# Nanobody substitutions against a Calx-beta domain-containing protein

Target, a Calx-beta domain-containing protein from Flavobacteriaceae: MRKTYRYRDLDFPVDDATEVKLTVEFLSDGGIAETLIYRSIGNNPKISDSGTELIGTGAELRGKITICITEATNSNLNEDEIRVRYLLNDTLMVEHHNLKSEEINPTIILFLKFPMP

Starting nanobody, numbered sequentially along the chain: QVQLVEYGGGSVQAGGYLRLSCVASGSNFSNYIMGWYRQAPGKERELVASIFDDGETEYADSVKGRFTISRDNAKNTVYLQMNSLKPEDTAVYYCAAFVPGSFRRIYWGQGTQVTVSS

Predicted complex (target, then binder):
Amino acid sequence: MRKTYRYRDLDFPVDDATEVKLTVEFLSDGGIAETLIYRSIGNNPKISDSGTELIGTGAELRGKITICITEATNSNLNEDEIRVRYLLNDTLMVEHHNLKSEEINPTIILFLKFPMP
Amino acid sequence: QVQLVEYGGGSVQAGGYLRLSCVASGSNFSNYIMGWYRQAPGKERELVASIFDDGETEYADSVKGRFTISRDNAKNTVYLQMNSLKPEDTAVYYCAAFVPGSFRRIYWGQGTQVTVSS
């Protein structure tokens, strides 16, 4: 069973007109990660390993559900951990770290909110 | 492959109540992340409620306090209790599942129509 790591209370204050980009930085060599962005409007885009997706404007995101789900692994025998960083418009929101001895196939879930500044 | 079948749609007057259910085919239903989307004519499909494997829930502000998502893992079923319905809730409602280890897609039901008349 995959262990799930949940990050709640992630507020990103943003003006209505400002575009919001999610950046995922997968920092484990020799592994893979897939991030699915569950958002309230449009498609549910995916990021493979590291990447950036425009997820909407402050107006589009506010009051709606935005959840990021990453499934990751790291088969590199010289590494003992899995590391993933999550940024909104270059602001670090989460720096996730877990030992492979705890879970080699983690699920990582971020609950994002977009209040007015 | 996961198949999802929705039940419970229909027509009601404003202020009325409906309960939707969605039955999933698959082992390990308790690990699925389940959601209800809706799509009104001419609008984008929107996620209105989600329930996670740990039982935590999220709601769009437009339905918070009126809609309740729940699950019964013994029956492979997720529910949406819709109270105090408004004409703007009129839409096709879709059950959706994210199955752990299935990066490629969200699984979708066929949809069920909810119509709320003033």

All structures and binding effects here were computed, not measured, and could be mistaken.

## 1. D53→E + P100→D + F103→Y

D53→E + P100→D + F103→Y presumably made the binder far inferior to the starting design, which remained the template for further substitutions. In the template, D53 of CDR2 formed a salt bridge with target R6. In CDR3, P100 grazed target E71, while F103 lay against target E34 and hydrogen-bonded through its backbone to K46. The candidate could not be placed reliably, so repulsion between D100 and target E71 was only a conjecture.

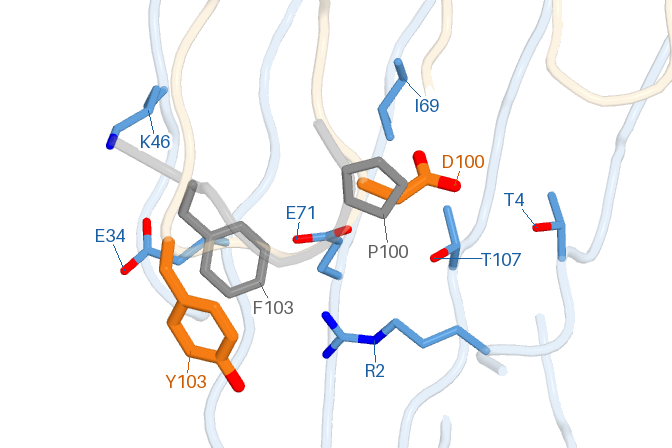
F103→Y and P100→D laid onto the earlier pose near target E34, K46 and E71, with old side chains gray, new ones orange and target residues blue. These views use one predicted model apiece and draw its polar contacts as dashes; the description keeps to bonds found in a majority of the models.

## 2. E58→D + F98→Q + P100→G

With E58→D + F98→Q + P100→G, binding was likely to be poorer. The shorter D58 in CDR2 kept the salt bridge to target K113 but no longer reached I65 or F111. In CDR3, F98 had covered target L36, I69 and E71, whereas Q98 retained only L36. G100 stayed peripheral. Reduced nonpolar contact in both loops was a plausible cause.

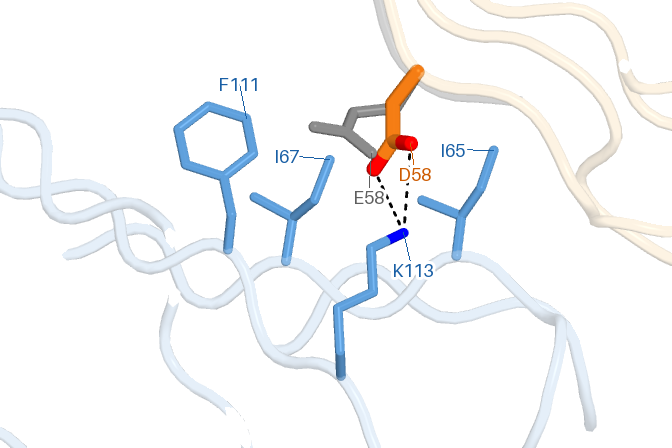
E58→D beside target I65, I67, F111 and K113.

## 3. S50→N + Y59→M + F103→S

In the S50→N + Y59→M + F103→S candidate, predicted recognition was poorer than in the template. Both CDR2 positions gave up their light touch on target I65, and the small S103 kept neither of the phenylalanine's contacts with target E34 and K46. The binder shifted, also losing the backbone hydrogen bond between its framework residue L47 and target S40.

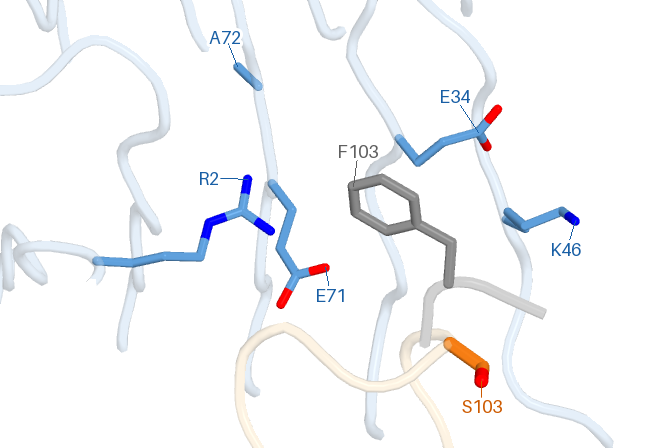
F103→S near target E34, K46 and E71.

## 4. S102→L

Introducing S102→L into CDR3 decreased the predicted affinity. Serine and leucine alike only brushed target E71, so the larger side chain found nothing to bury itself against. The bond from binder L47 to target S40 disappeared, but the local contacts did not explain the decline.

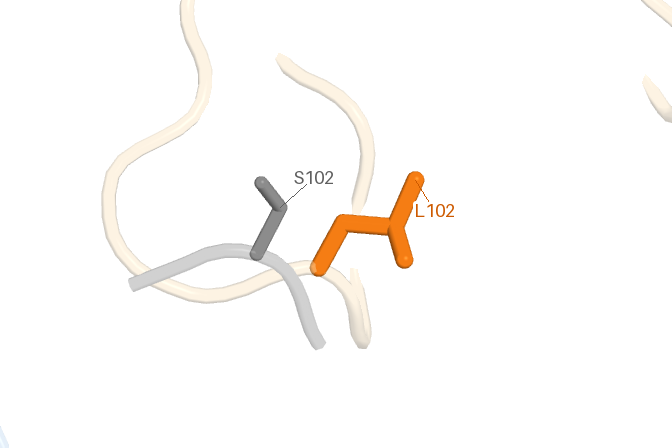
S102→L, with no target residue close enough to be drawn.

## 5. D53→N + F98→Y + F103→L

D53→N + F98→Y + F103→L seemed to hurt binding in the prediction. Neutral N53 lost the salt bridge to target R6 and merely skimmed M1, R2 and T4. Y98 gained a hydrogen bond to target E71 but left L36, and L103 lost the hold on target E34 and K46. The pose moved, and the new hydrogen bond apparently did not make up for these losses.

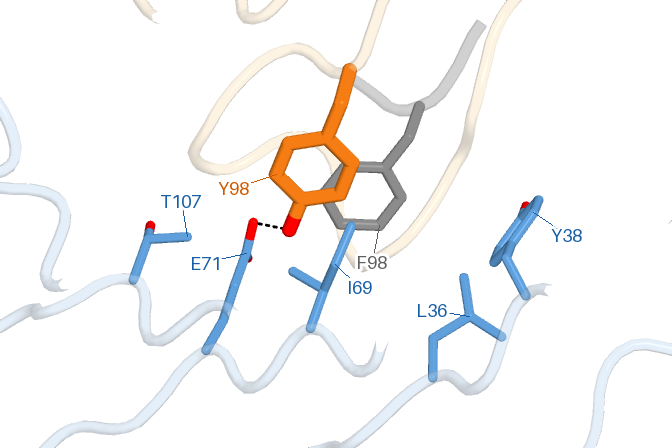
F98→Y among target L36, Y38, I69 and E71.

## 6. N31→S + F52→W + D53→I

For binding the target, N31→S + F52→W + D53→I presumably left the binder inferior to the template. S31 in CDR1 lost a faint contact with target M1. In CDR2, W52 covered the same hydrophobic patch as the phenylalanine, target I67, I109 and F111, without adding a partner. I53 could not pair with target R6, and the neighbouring D54 stopped resting against that arginine.

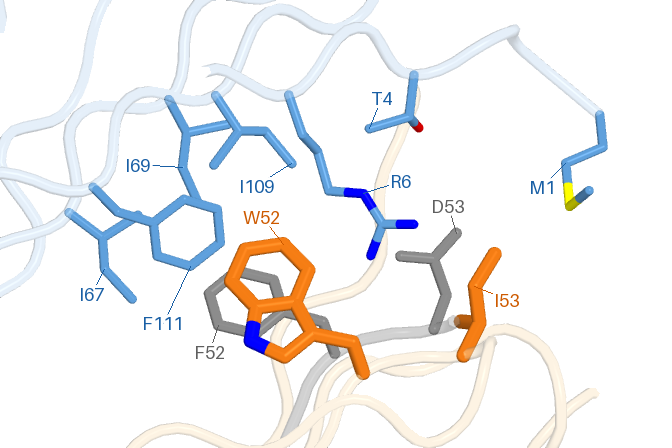
F52→W and D53→I near target R6, I67, I109 and F111.

## 7. R104→G

With R104→G, binding was likely to be better, and this candidate became the template. The CDR3 arginine had made only glancing contact with target K46, a like charge. Glycine itself touched little, but the adjacent F103 now reached target I32 and made a backbone hydrogen bond to E71. Removing the charge, or freeing the backbone, may have let the loop settle. The gain came despite loss of the bond from binder L47 to target S40.

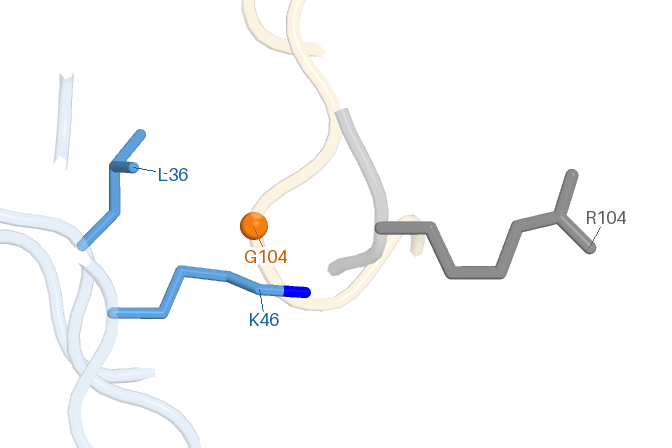
R104→G near target L36 and K46, with the old binder laid onto the new pose.

## 8. D54→P + F98→R + F103→W

In the D54→P + F98→R + F103→W candidate, predicted recognition was far poorer, and no dependable binding mode emerged. Proline removed a CDR2 carboxylate that had paired with target R6. Arginine brought a charge to the position facing target L36 and I69, while tryptophan enlarged the ring that had lain over I32, E34 and E71. Their separate effects could not be resolved.

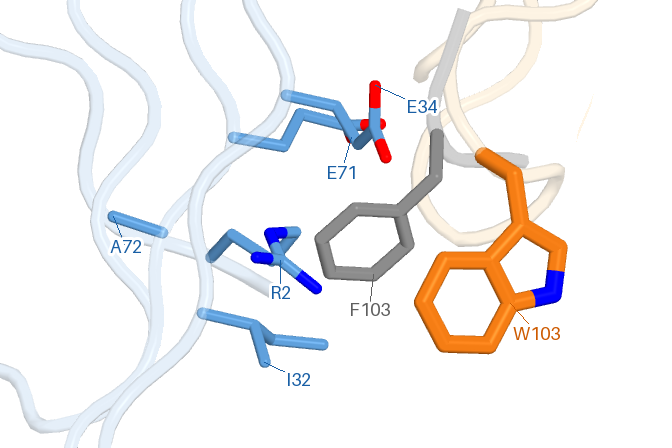
F103→W laid onto the earlier pose near target I32, E34, E71 and A72.

## 9. F52→Y + D53→N + G101→K

Introducing F52→Y + D53→N + G101→K sharply decreased the predicted affinity. Y52 kept target I67 and F111 but lost I109, and N53 reduced the salt bridge with target R6 to a hydrogen bond. K101 in CDR3 preserved the backbone bond to target E71 while lying against the positive R2. A hydroxyl at the hydrophobic patch and less favorable charges could each have contributed.

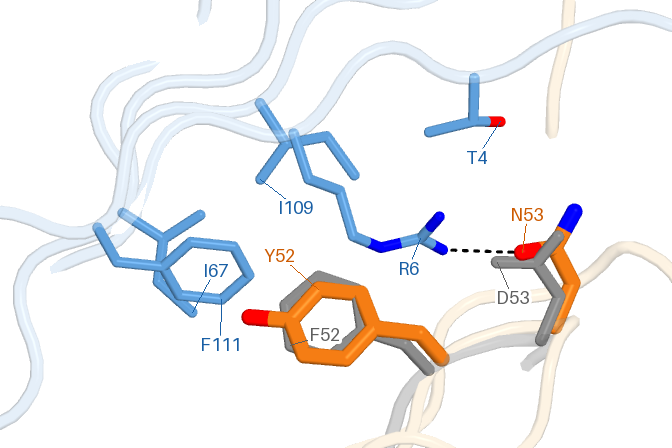
F52→Y and D53→N near target R6, I67, I109 and F111.

## 10. E58→N + A96→S + F103→L

E58→N + A96→S + F103→L looked neutral for predicted binding, and the template was kept. N58 gave up salt bridges to target R8 and K113 but still touched F111, exchanging I67 for I65. S96 in CDR3 gained a hydrogen bond to target Y38. L103 lost target I32 yet held E34 and the backbone bond to E71, adding another to K46. Gains and losses may have cancelled.

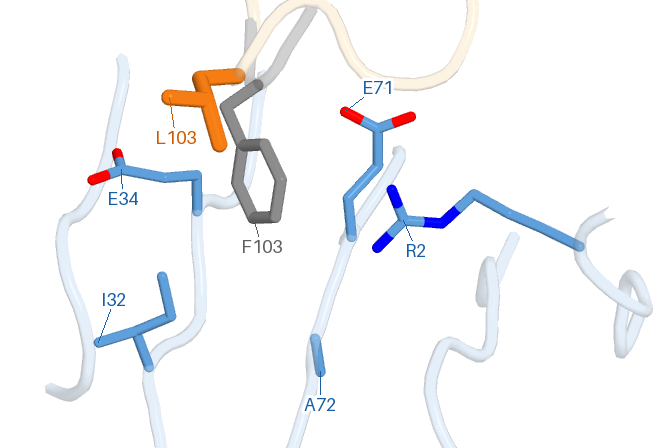
F103→L beside target I32, E34 and E71.

## 11. S102→L

On the G104 template, S102→L presumably left binding on a par and was not retained. Leucine again only grazed target E71, while target Y38 traded contact with binder Y37 for binder F98. The substitution had been unfavorable in candidate 4, so its cost seemed to depend on the surrounding loop.

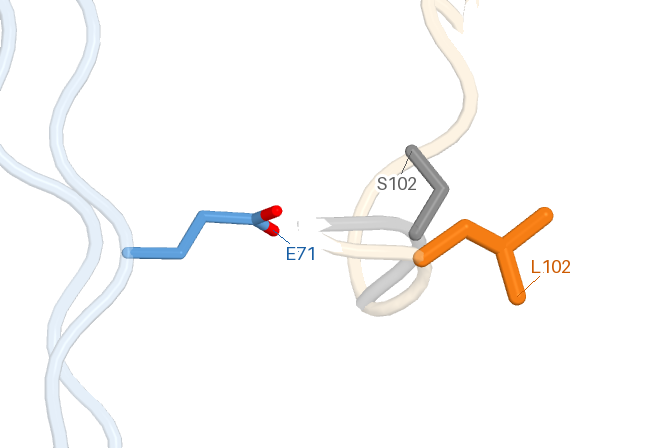
S102→L next to target E71.

## 12. I33→H

With I33→H in CDR1, binding was likely to be comparable, and isoleucine stayed. It had lightly touched target Y38, I69 and I109, of which histidine still brushed I109. These contacts were probably too marginal for the added polarity to matter.

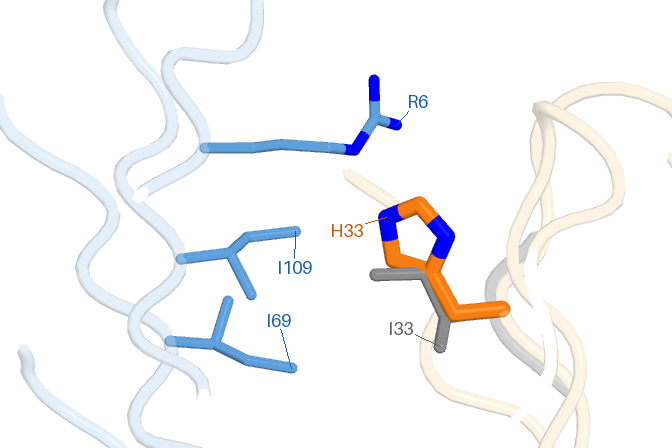
I33→H near target R6, I69 and I109.

## 13. G101→R

In the G101→R candidate, predicted recognition roughly equalled that of the unchanged template. The backbone hydrogen bond to target E71 survived, as it had with lysine. The arginine reached target N105 but also approached the like charge of R2, perhaps offsetting any benefit. This suggested that a positive charge here did not alone explain candidate 9.

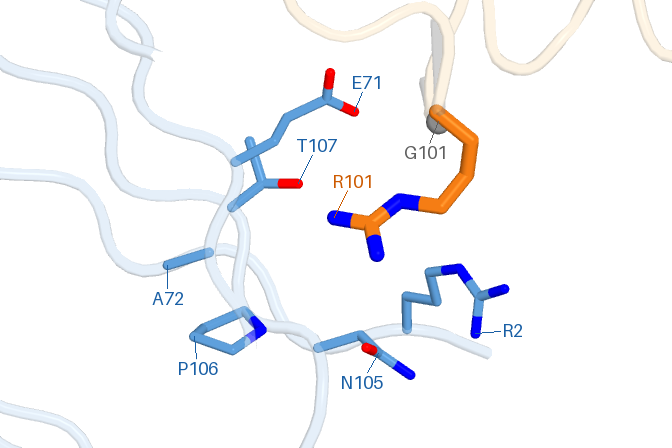
G101→R among target R2, E71 and N105.

## 14. G35→S + D53→Y + Y59→V

Introducing G35→S + D53→Y + Y59→V left the predicted affinity about unchanged, and none was adopted. S35 in CDR1 and V59 in CDR2 remained at the fringes of target Y38 and I65, respectively. Y53 exchanged the salt bridge with target R6 for a hydrogen bond to T4, while binder E56 picked up R6. Another CDR2 acid could apparently stand in for D53 here.

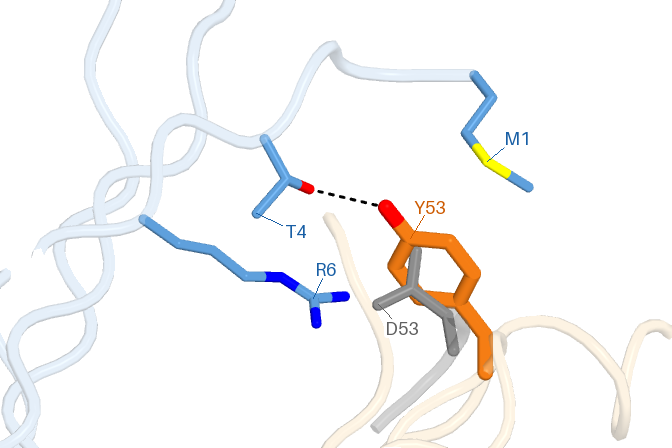
D53→Y near target M1, T4 and R6.

## 15. E58→P

E58→P seemed to help binding in the prediction and was carried into the template. Glutamate had formed salt bridges with target R8 and K113 and lain against I67 and F111, whereas proline touched only I65. Nearby, however, binder S50 gained a hydrogen bond to target Y38, and binder E56 moved against F111. Proline may have stiffened CDR2 in a well-fitting shape, which would have outweighed the lost ion pairs.

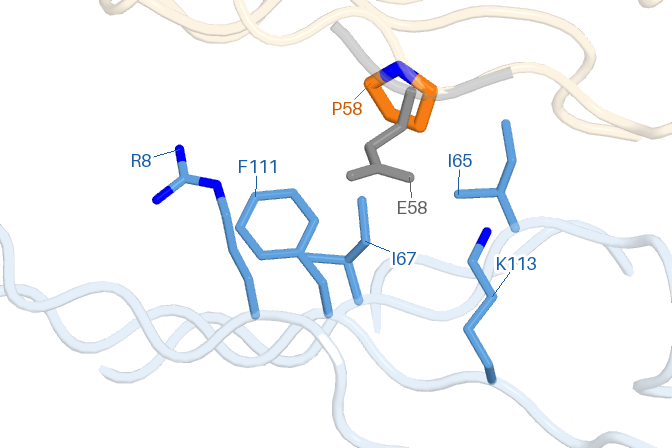
E58→P beside target R8, I65, I67, F111 and K113.

## 16. D53→K + P58→D + F98→K

D53→K + P58→D + F98→K presumably made the binder far inferior to the template. K53 put a positive charge near target R6 in place of a salt bridge. D58 paired with target K113 but lost I65, and the bond from binder S50 to target Y38 vanished. K98 kept target L36 and paired with E71 but left I69. New salt bridges, including one from binder E56 to target R6, did not rescue the combination.

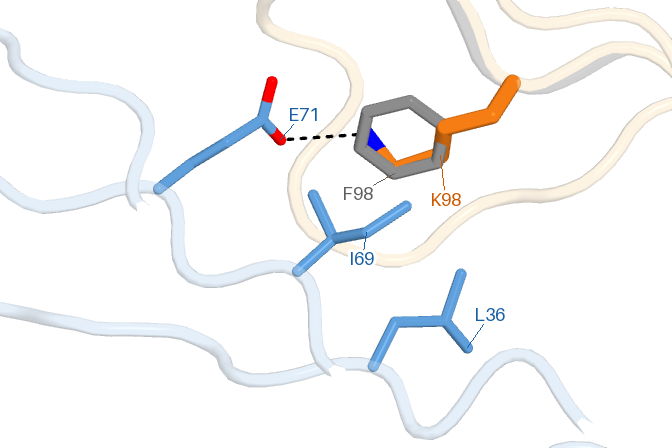
F98→K among target L36, I69 and E71.

## 17. G35→D

With G35→D, binding was likely to be comparable, so glycine was kept. Where glycine had hardly reached target Y38, the CDR1 aspartate pressed against it and formed a hydrogen bond. Binder Y37 and S50 meanwhile lost their packing and hydrogen bond, respectively, with that same tyrosine. The aspartate appeared to replace existing interactions more than add to them.

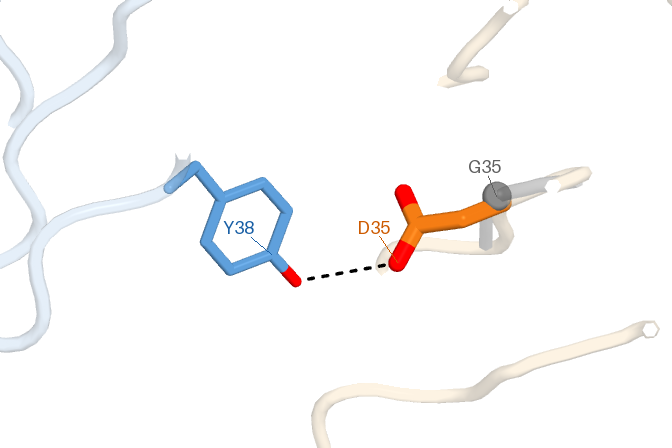
G35→D against target Y38.

## 18. V99→I

In the V99→I candidate, predicted recognition matched the template's, and valine stayed. Either side chain at this CDR3 position only skirted target E71, so the extra carbon probably had no surface to engage. Binder L47 lost contact with target R39 at no evident cost.

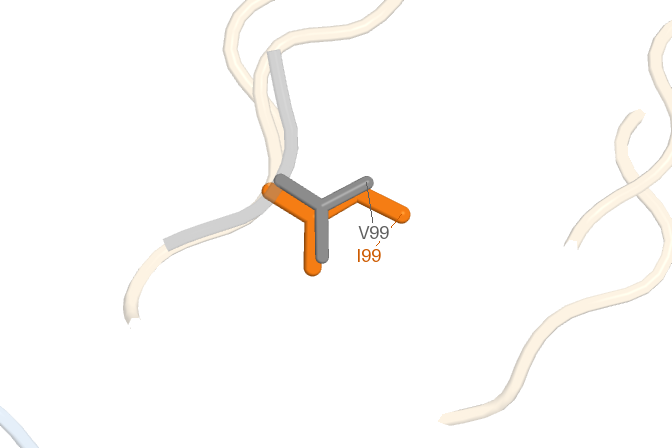
V99→I, with no target residue near enough to be shown.

## 19. E56→D + F98→L + F103→W

Introducing E56→D + F98→L + F103→W increased the predicted affinity, and all three were retained. D56 in CDR2 kept the salt bridge to target R8 but left F111. L98 held target L36 and exchanged I69 and E71 for Y38. W103 lost target R2 but kept I32, E34 and the backbone bond to E71, and spread onto A33, A72 and T73. Binder P58 also reached target I67.

The broader coverage of the target's strands was an attractive explanation, although no substitution was isolated. Tryptophan had also been present in the much poorer candidate 8, so its value probably depended on the accompanying residues.

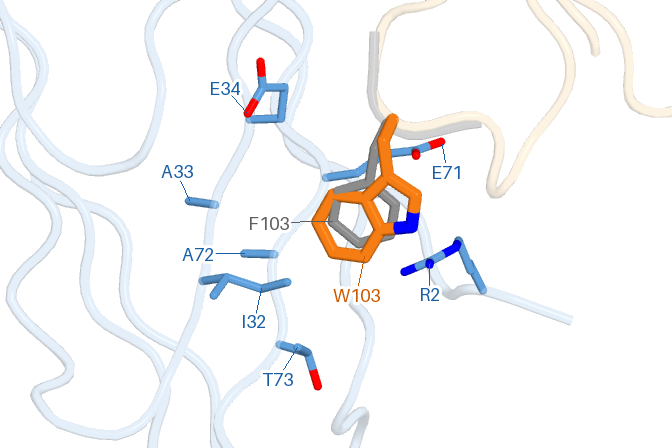
F103→W over target I32, A33, E34, E71, A72 and T73.

## What the predictions favored

The best design overall combined E56→D + E58→P + F98→L + F103→W + R104→G. It had a confidently modelled interface and was predicted to bind far better than the starting nanobody.

Final sequence: QVQLVEYGGGSVQAGGYLRLSCVASGSNFSNYIMGWYRQAPGKERELVASIFDDGDTPYADSVKGRFTISRDNAKNTVYLQMNSLKPEDTAVYYCAALVPGSWGRIYWGQGTQVTVSS

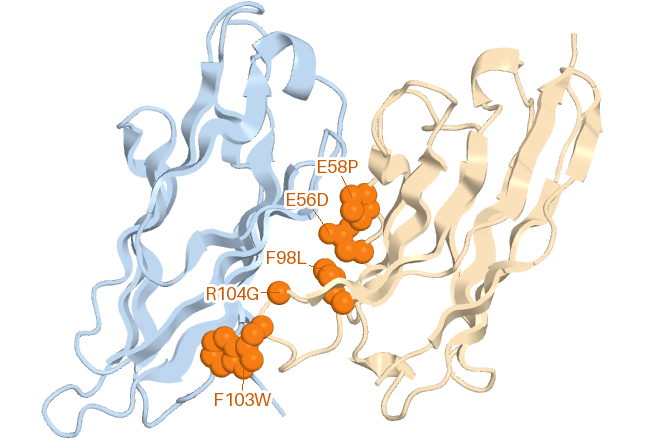
The final complex, with the target pale blue, the binder pale orange and side chains that differ from the start shown as orange spheres.

The predictions favored hydrophobic cover for the target's strands: F52 over target I67, I109 and F111, leucine at binder position 98 against target L36 and Y38, and a large aromatic at binder position 103 across target I32, E34 and E71 to T73. Target Y38 was a hub, also contacted by binder I33, Y37, L47, S50 and F52.

At the edges, target R6 and R8 suited the CDR2 aspartates at 53, 54 and 56, while target E71 took hydrogen bonds from the CDR3 backbone at 101 to 103. Framework residues E44, L47 and D61 hydrogen-bonded to the target loops at G42, S40 and G63. The clearest individual gains came from proline at binder position 58 and glycine at 104, possibly by seating their neighbours better.

Features to avoid were arginine at binder position 104 and, less certainly because they arose only in combinations, polar or charged side chains at 98, aspartate at 58 and lysine at 53. Extra bulk at binder positions 35, 99, 101 and 102 brought no predicted benefit.